Interviewer: The target is 17114_t:CDS:1, a protein from Glomeromycetes, and the binder is a nanobody. Residues are numbered straight along each chain.
Target sequence: MSVETSVSAPPPPISRYGNINSIKPIPIQRSGTLTIKELRPWIRGFDITCIILQHLSRRILKTQQEVELHSFLVADETAVCTLVIWENGQHYRGGDIIHITHGETRVHEGSLELTVNKNFGKIKIIDW
Starting nanobody: QVQLQESGGGLVQAGGSLRLSCAASGTIGSIYIQGWYRQAPGKEREFVATILSAELTVYADSVKGRFTISRDNAKNTVYLQMNSLKPEDTAVYYCAVVIKTNRAYAYWGQGTQVTVSS

A model of the two together, with the target as the first chain:
């Protein structure tokens, strides 16, 4: 009688599908105001305020529809991270202080990225 | 209400050094991000360096290794030491300060000219 490789308890969600990196976790709700240091992968629903330090890249993502992604280095008093903006990314520049509602995080190429919920998220420039 | 005054700009030959200062005055609450930006004629404003409240420093790739940002909290003054200056460093340099209370507010200096001749 051997313990075989069949399912004996709920397996990890992705183990039955092999080693597939295309399966993305559903973000976990995190309400309230966070700092960059408090960010964790795959959370959503938080507010955060940061300054855009510099624009990093612009790329066109060819999915169901072509979208223009802009990446920025952002900071608050606790840390820095990469912010990815889906819409109107050309309107933001270094020196802008922004407030994000319905923020989200993801992991892209091993790095945590801050982004904004496509449906409910907003970015406000708190201008000087 | 915060006021920022930059100083230390001027004309210098390539390879030279300058030290910029940015003194903050007025109702100075919790300053949590201080930094420098620059703008050359006909170009967009460009990030140079910032110092976080935890004394972490971040530099633009174009200045890394040549510029050093530092802060004297007793004087509410931030400095930018600029070494090995190049003609492409020619710009108006602006100090920026972010103060956070229940909201975040950014304050900008009026700028100081740095001109690097070849």
The structures and the outcomes here are all computed, with each predicted interface scored, and none of it is measured. The first round puts leucine in place of Tyr32 in CDR1 and leucine in place of Val98 in CDR3. What happens?

Designer: In the starting design, Tyr32 lies against the target's Glu77 and Val98 against its Ile97. With both mutations, the design scores level with the start, so the start remains the working design. Each leucine keeps its predecessor's contact, probably because it is also a hydrophobic side chain of useful size.

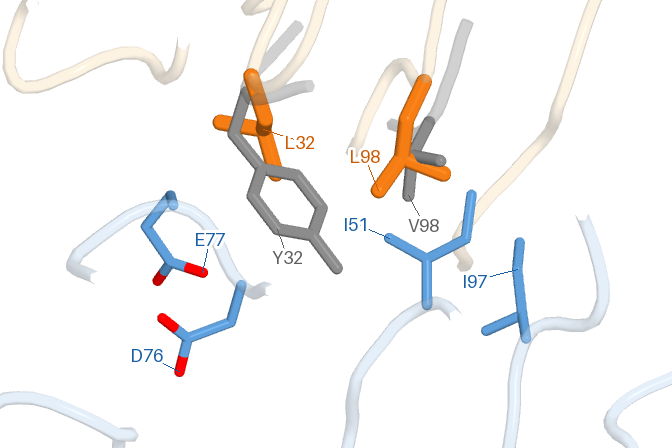
Leucine in place of the binder's Tyr32 and Val98 (old side chains gray, new ones orange), with the target's Ile51, Asp76, Glu77 and Ile97 in blue. Dashes in these pictures mark polar contacts in a single prediction; the description keeps to bonds found in a majority of the models.

Interviewer: Next come arginine in place of Ile33 in CDR1, isoleucine in place of Val58 in CDR2, and arginine in place of Lys100 in CDR3.

Designer: Ile33 sits on the target's Ile51 and Asp76, Val58 on its Leu53, while Lys100 only grazes Glu77. The triple mutant is a much poorer predicted binder and is dropped. The model gives no reliable placement, so new contacts can't be read. One suspect is Arg33, which puts a large charge where a hydrophobic side chain met Ile51.

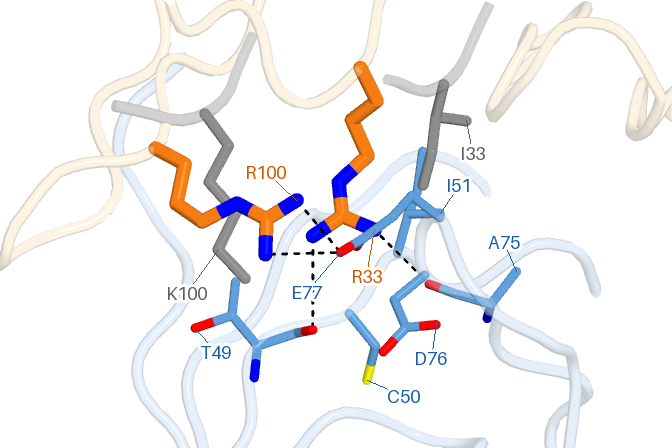
Arginine in place of the binder's Ile33 and Lys100, near the target's Thr49, Cys50, Ile51, Ala75, Asp76 and Glu77.

Interviewer: The working design is still the start. This round has valine in place of Tyr32, phenylalanine in place of Ala54 in CDR2, and isoleucine in place of Val58 again.

Designer: Tyr32 touches Glu77 and Val58 touches Leu53; Ala54 has no steady contact. Predicted affinity barely moves, and the start stays. Val32 keeps Glu77, Phe54 finds nothing steady, and Ile58 shifts to the target's Leu73 and Val80. Lys100 gains a salt bridge with Glu77. Position 58 seems to accept either hydrophobic side chain, which makes it a less likely culprit in the previous round.

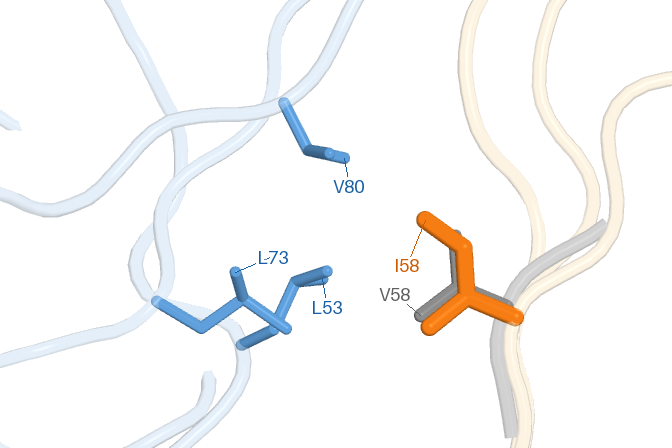
Isoleucine in place of the binder's Val58, with the target's Leu73, Val80 and Leu53.

Interviewer: Now valine in place of Ile33, together with arginine in place of Val98.

Designer: Ile33 covers Ile51 and Asp76, and Val98 covers Ile97. The pair scores below the working design, so neither mutation is kept. Again the predicted placement is too uncertain to give contacts. Arginine's charge is a poor match for greasy Ile97, which may be the larger problem, but the round can't separate the two.

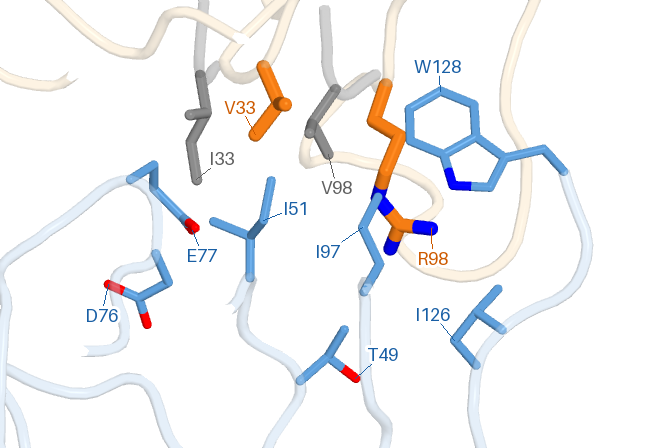
Valine in place of the binder's Ile33 and arginine in place of Val98, near the target's Thr49, Ile51, Asp76, Glu77, Ile97, Ile126 and Trp128.

Interviewer: Two isoleucines in CDR3 follow, one in place of Thr101 and one in place of Ala106.

Designer: Thr101 has no steady contact, while Ala106 touches the target's Ile97 and Trp128. The modelled interface improves, and the double mutant becomes the working design. Ile106 now meets Gly95, Ile97 and Asp127, and neighboring Ala104 reaches Ile97. Ile33 loses Ile51 and Tyr37 loses its packing on Gly95, so the gain has a price. The larger hydrophobic side chain at 106 is the likelier source, since Ile101 still touches nothing steadily.

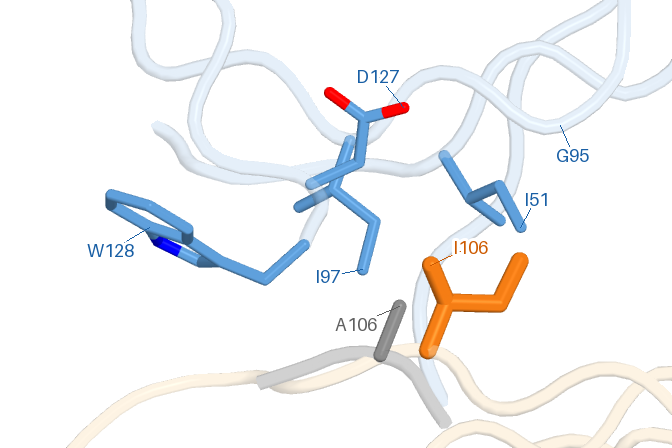
Isoleucine in place of the binder's Ala106, with the target's Ile51, Gly95, Ile97, Asp127 and Trp128.

Interviewer: On that new background, try leucine in place of Tyr32, glutamine in place of Ile33, and arginine in place of Tyr105 in CDR3.

Designer: Tyr32 lies on Glu77, Ile33 on Ala75 and Asp76, and Tyr105 just brushes Ile97. The result is a tie, so the working design doesn't change. Leu32 holds Glu77, Gln33 hydrogen-bonds to the backbone of Ala75, and Arg105 packs against Trp128. CDR2 gains contacts with Glu77, but Tyr37 loses a hydrogen bond to Leu53 and Ala104 loses Ile97. Gains and losses may simply cancel.

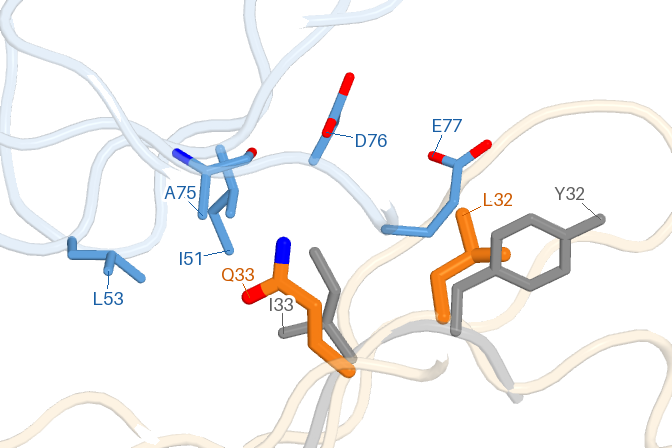
Leucine in place of the binder's Tyr32 and glutamine in place of Ile33, with the target's Ile51, Leu53, Ala75, Asp76 and Glu77.

Interviewer: Glutamine in place of Ile33 returns, this time with valine in place of Ala104.

Designer: Ile33 packs on Ala75 and Asp76, and Ala104 on Ile97. There is no real change in the prediction, and the working design stands. The binder shifts on the target: Gln33 makes only glancing contacts, Val104 adds Thr49 to Ile97, and Tyr37 again loses its hydrogen bond to Leu53. Valine's extra hydrophobic surface may be offset by the polar glutamine.

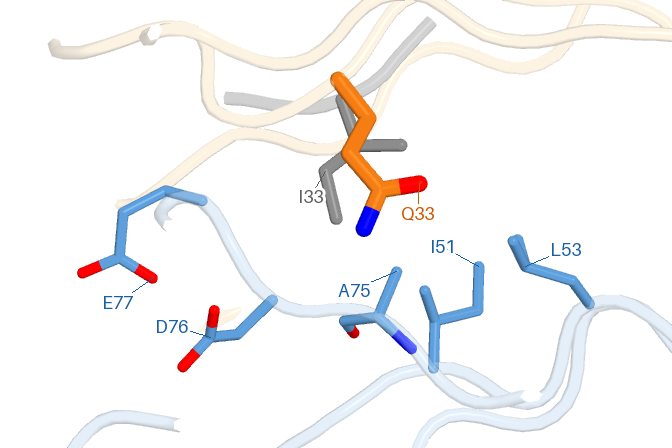
Glutamine in place of the binder's Ile33, with the target's Ile51, Leu53, Ala75, Asp76 and Glu77.

Interviewer: The next three are phenylalanine in place of Thr50 in CDR2, leucine in place of Arg103 in CDR3, and aspartate in place of Ile106.

Designer: Thr50 touches Leu53, Arg103 touches Trp128, and Ile106 covers Gly95, Ile97 and Asp127. Together they make a poorer predicted binder, so all three are set aside. The pose moves; Phe50 keeps Leu53, Leu103 has no steady contact, and Asp106 retains only Ile97. A negative charge suits neither Ile97 nor the neighboring Asp127, though the other two mutations may contribute.

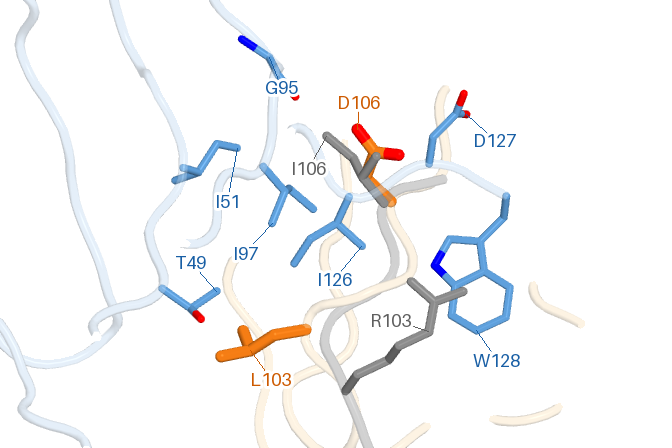
Aspartate in place of the binder's Ile106 and leucine in place of Arg103, near the target's Thr49, Ile51, Gly95, Ile97, Ile126, Asp127 and Trp128.

Interviewer: Now just leucine in place of Tyr32 and arginine in place of Tyr105, with Ile33 left alone.

Designer: Tyr32 lies on Glu77 and Tyr105 grazes Ile97. This pair scores above the working design and replaces it. Leu32 only skims Glu77, but Arg105 packs on Trp128 and hydrogen-bonds to its backbone. Leu52 and Ala54 in CDR2 pick up Glu77, while Ala104 loses Ile97. The same pair with Gln33 only ties, so glutamine at 33 appears to cost something, plausibly because it is polar where a hydrophobic side chain fits.

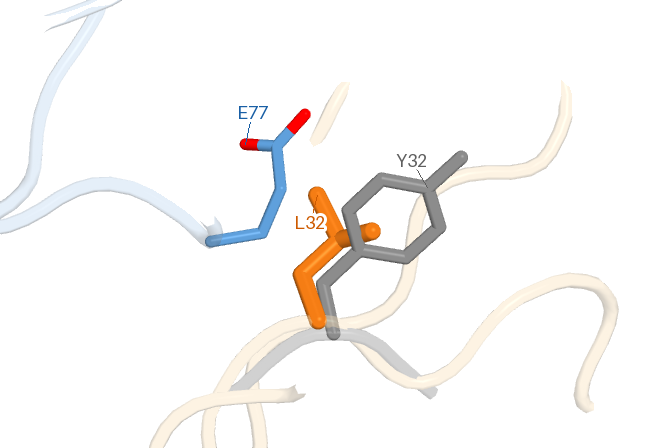
Leucine in place of the binder's Tyr32, beside the target's Glu77.

Interviewer: From there, arginine in place of Ser53 in CDR2 and threonine in place of Ala104.

Designer: Ser53 hydrogen-bonds to the backbone of Glu77, and Ala104 barely meets Ile97. Predicted affinity rises, and both mutations are carried forward. Thr104 now packs properly on Ile97, whereas Arg53 just skims Glu77. Threonine's larger side chain may explain part of the gain; arginine's positive charge near an acidic residue could also help, but the two aren't tested apart.

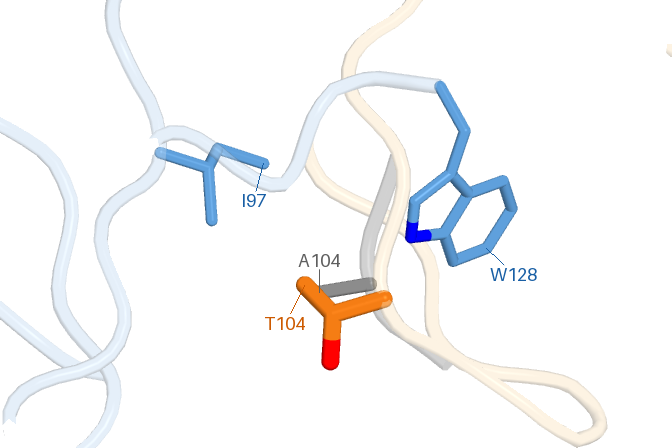
Threonine in place of the binder's Ala104, with the target's Ile97 and Trp128.

Interviewer: Next, leucine in place of Ile33, serine in place of Ala54, and isoleucine in place of Thr57 in CDR2.

Designer: Ile33 packs on Ala75 and Asp76. Ala54 packs on Thr78 and pairs backbone to backbone with Glu77, and Thr57 has no steady contact. The trio is a better predicted binder and becomes the working design. Leu33 reaches Ile51 as well as Asp76. Ser54 keeps Ala54's contacts and adds side-chain hydrogen bonds to the backbones of Glu77 and Thr78, which a polar hydroxyl allows and alanine can't. Ile57 touches nothing steadily, so its share is unclear.

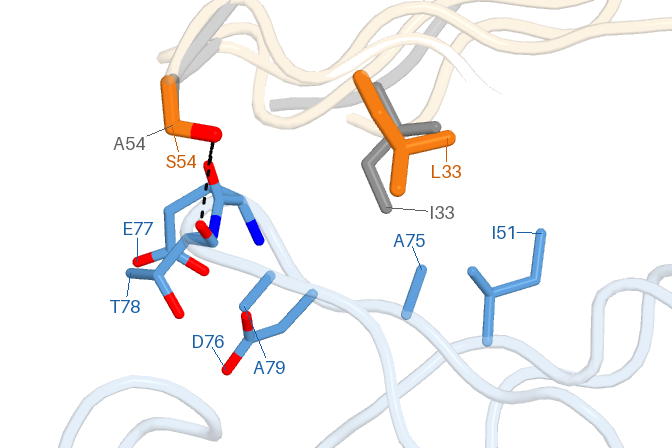
Leucine in place of the binder's Ile33 and serine in place of Ala54, with the target's Ile51, Ala75, Asp76, Glu77, Thr78 and Ala79.

Interviewer: Phenylalanine in place of Leu32 comes next, with proline in place of Ile106.

Designer: Leu32 lies on Glu77. Ile106 packs on Gly95, Ile97, Asp127 and Trp128, and its backbone hydrogen-bonds to Asp127. The modelled interface deteriorates badly, and the pair is rejected. Phe32 actually touches more of the target, but the pose shifts, Pro106 keeps only Ile97, and Tyr37 loses hydrogen bonds to Ile52 and Gly95. Proline's smaller, rigid side chain probably can't replace isoleucine's cover.

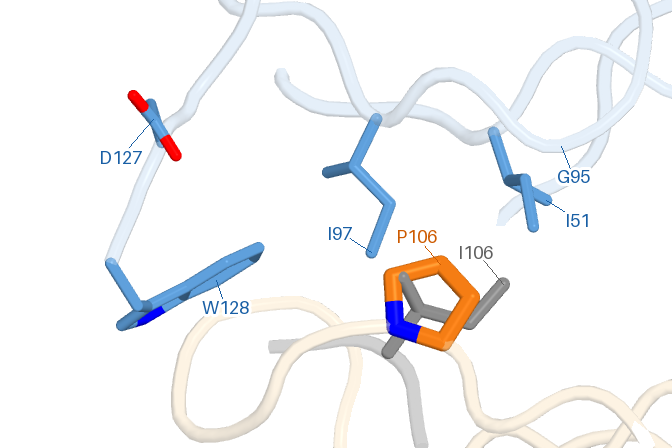
Proline in place of the binder's Ile106, with the target's Ile51, Gly95, Ile97, Asp127 and Trp128.

Interviewer: What about threonine in place of Leu32 and isoleucine in place of Ser54?

Designer: Leu32 rests on Glu77; Ser54 packs on Thr78 and hydrogen-bonds to Glu77 and Thr78. Predicted affinity falls sharply, so the working design is unchanged. Thr32 still touches Glu77, but Ile54 keeps only the packing on Thr78, and Leu33 loses Ile51 and Asp76. Isoleucine's side chain can't make serine's hydrogen bonds, a likely part of the loss.

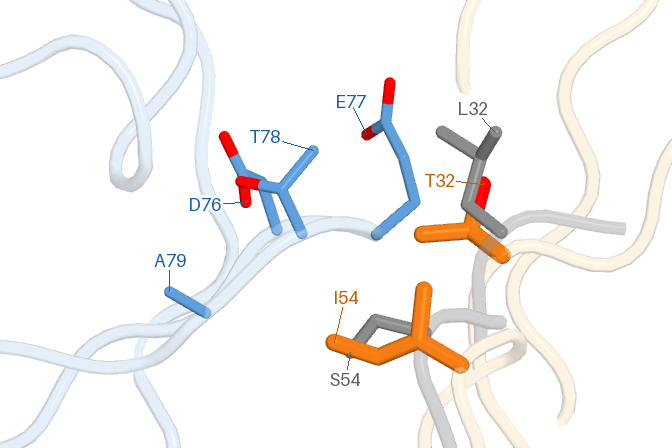
Isoleucine in place of the binder's Ser54 and threonine in place of Leu32, with the target's Asp76, Glu77, Thr78 and Ala79.

Interviewer: Another round at that serine: glycine in place of Ser54, isoleucine in place of Leu56 in CDR2, and isoleucine in place of Thr104.

Designer: Ser54 has the hydrogen bonds just described, Leu56 covers Ala79 and Val80, and Thr104 covers Thr49 and Ile97. The triple mutant scores below the working design and goes no further. Gly54 keeps only the backbone pairing with Glu77, Ile56 loses Val80, and Ile104 holds both its contacts. Glycine has no side chain to hydrogen-bond, which again hints that serine's hydroxyl matters.

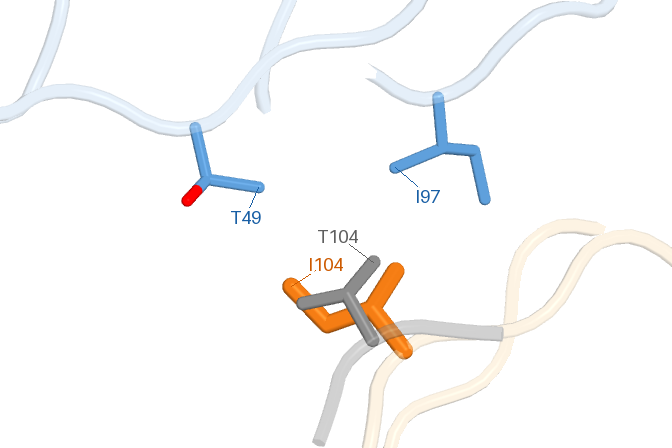
Isoleucine in place of the binder's Thr104, with the target's Thr49 and Ile97.

Interviewer: And asparagine in place of Leu52 in CDR2, with phenylalanine in place of Leu56?

Designer: Leu52 packs on Glu77 and Ala79, Leu56 on Ala79 and Val80. This is a far poorer predicted binder, and neither mutation is kept. Asn52 gains a hydrogen bond to the backbone of Asp76 but loses Ala79, as does Phe56. Leu33 also loses Asp76. Polar asparagine is probably a weak substitute for leucine beside Ala79, although Phe56 may share the blame.

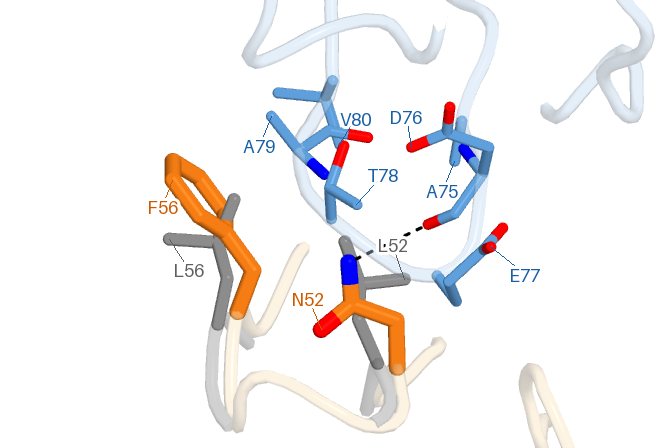
Asparagine in place of the binder's Leu52 and phenylalanine in place of Leu56, with the target's Ala75, Asp76, Glu77, Thr78, Ala79 and Val80.

Interviewer: Which design finishes on top?

Designer: The one that gains Leu33, Ser54 and Ile57, on top of Ile101, Ile106, Leu32, Arg105, Arg53 and Thr104. It scores far above the start, with a confidently predicted interface. In that model, Arg53 forms a salt bridge with Glu77 and Arg105 one with Asp127.
Final sequence: QVQLQESGGGLVQAGGSLRLSCAASGTIGSILLQGWYRQAPGKEREFVATILRSELIVYADSVKGRFTISRDNAKNTVYLQMNSLKPEDTAVYYCAVVIKINRTRIYWGQGTQVTVSS

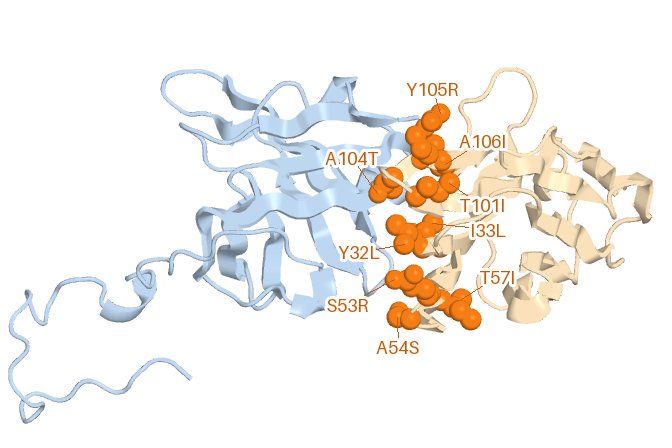
The whole final complex, target in pale blue and binder in pale orange, with the side chains that differ from the start as orange spheres.

Interviewer: So what does this target want from a binder?

Designer: The predictions favor a hydrophobic core with polar and positive groups around it. At 33, they favor leucine or isoleucine over glutamine; arginine and valine appear only in losing combinations. At 106, isoleucine covers Gly95, Ile97 and Trp128, while aspartate and proline both sit in losing sets. Position 98 wants a hydrophobic side chain against Ile97, and leucines at 52 and 56 look worth keeping by Ala79.

At 54, a small side chain that can hydrogen-bond, serine, suits the backbones of Glu77 and Thr78. Arginines at 53 and 105 match the acidic Glu77 and Asp127, though each arrives with a partner mutation. Threonine at 104 serves well against Thr49 and Ile97; valine and isoleucine make the same contacts without a gain in their rounds. Position 32 is forgiving: tyrosine, leucine and valine all touch Glu77.

The framework residues Tyr37, Arg45, Phe47 and Trp108 also hold the target and are never varied, so leaving them alone is the cautious choice. What to avoid is charge against Ile97, or lost hydrogen bonds at 54. Ile57 and Ile101 have no steady contacts, so their value stays open.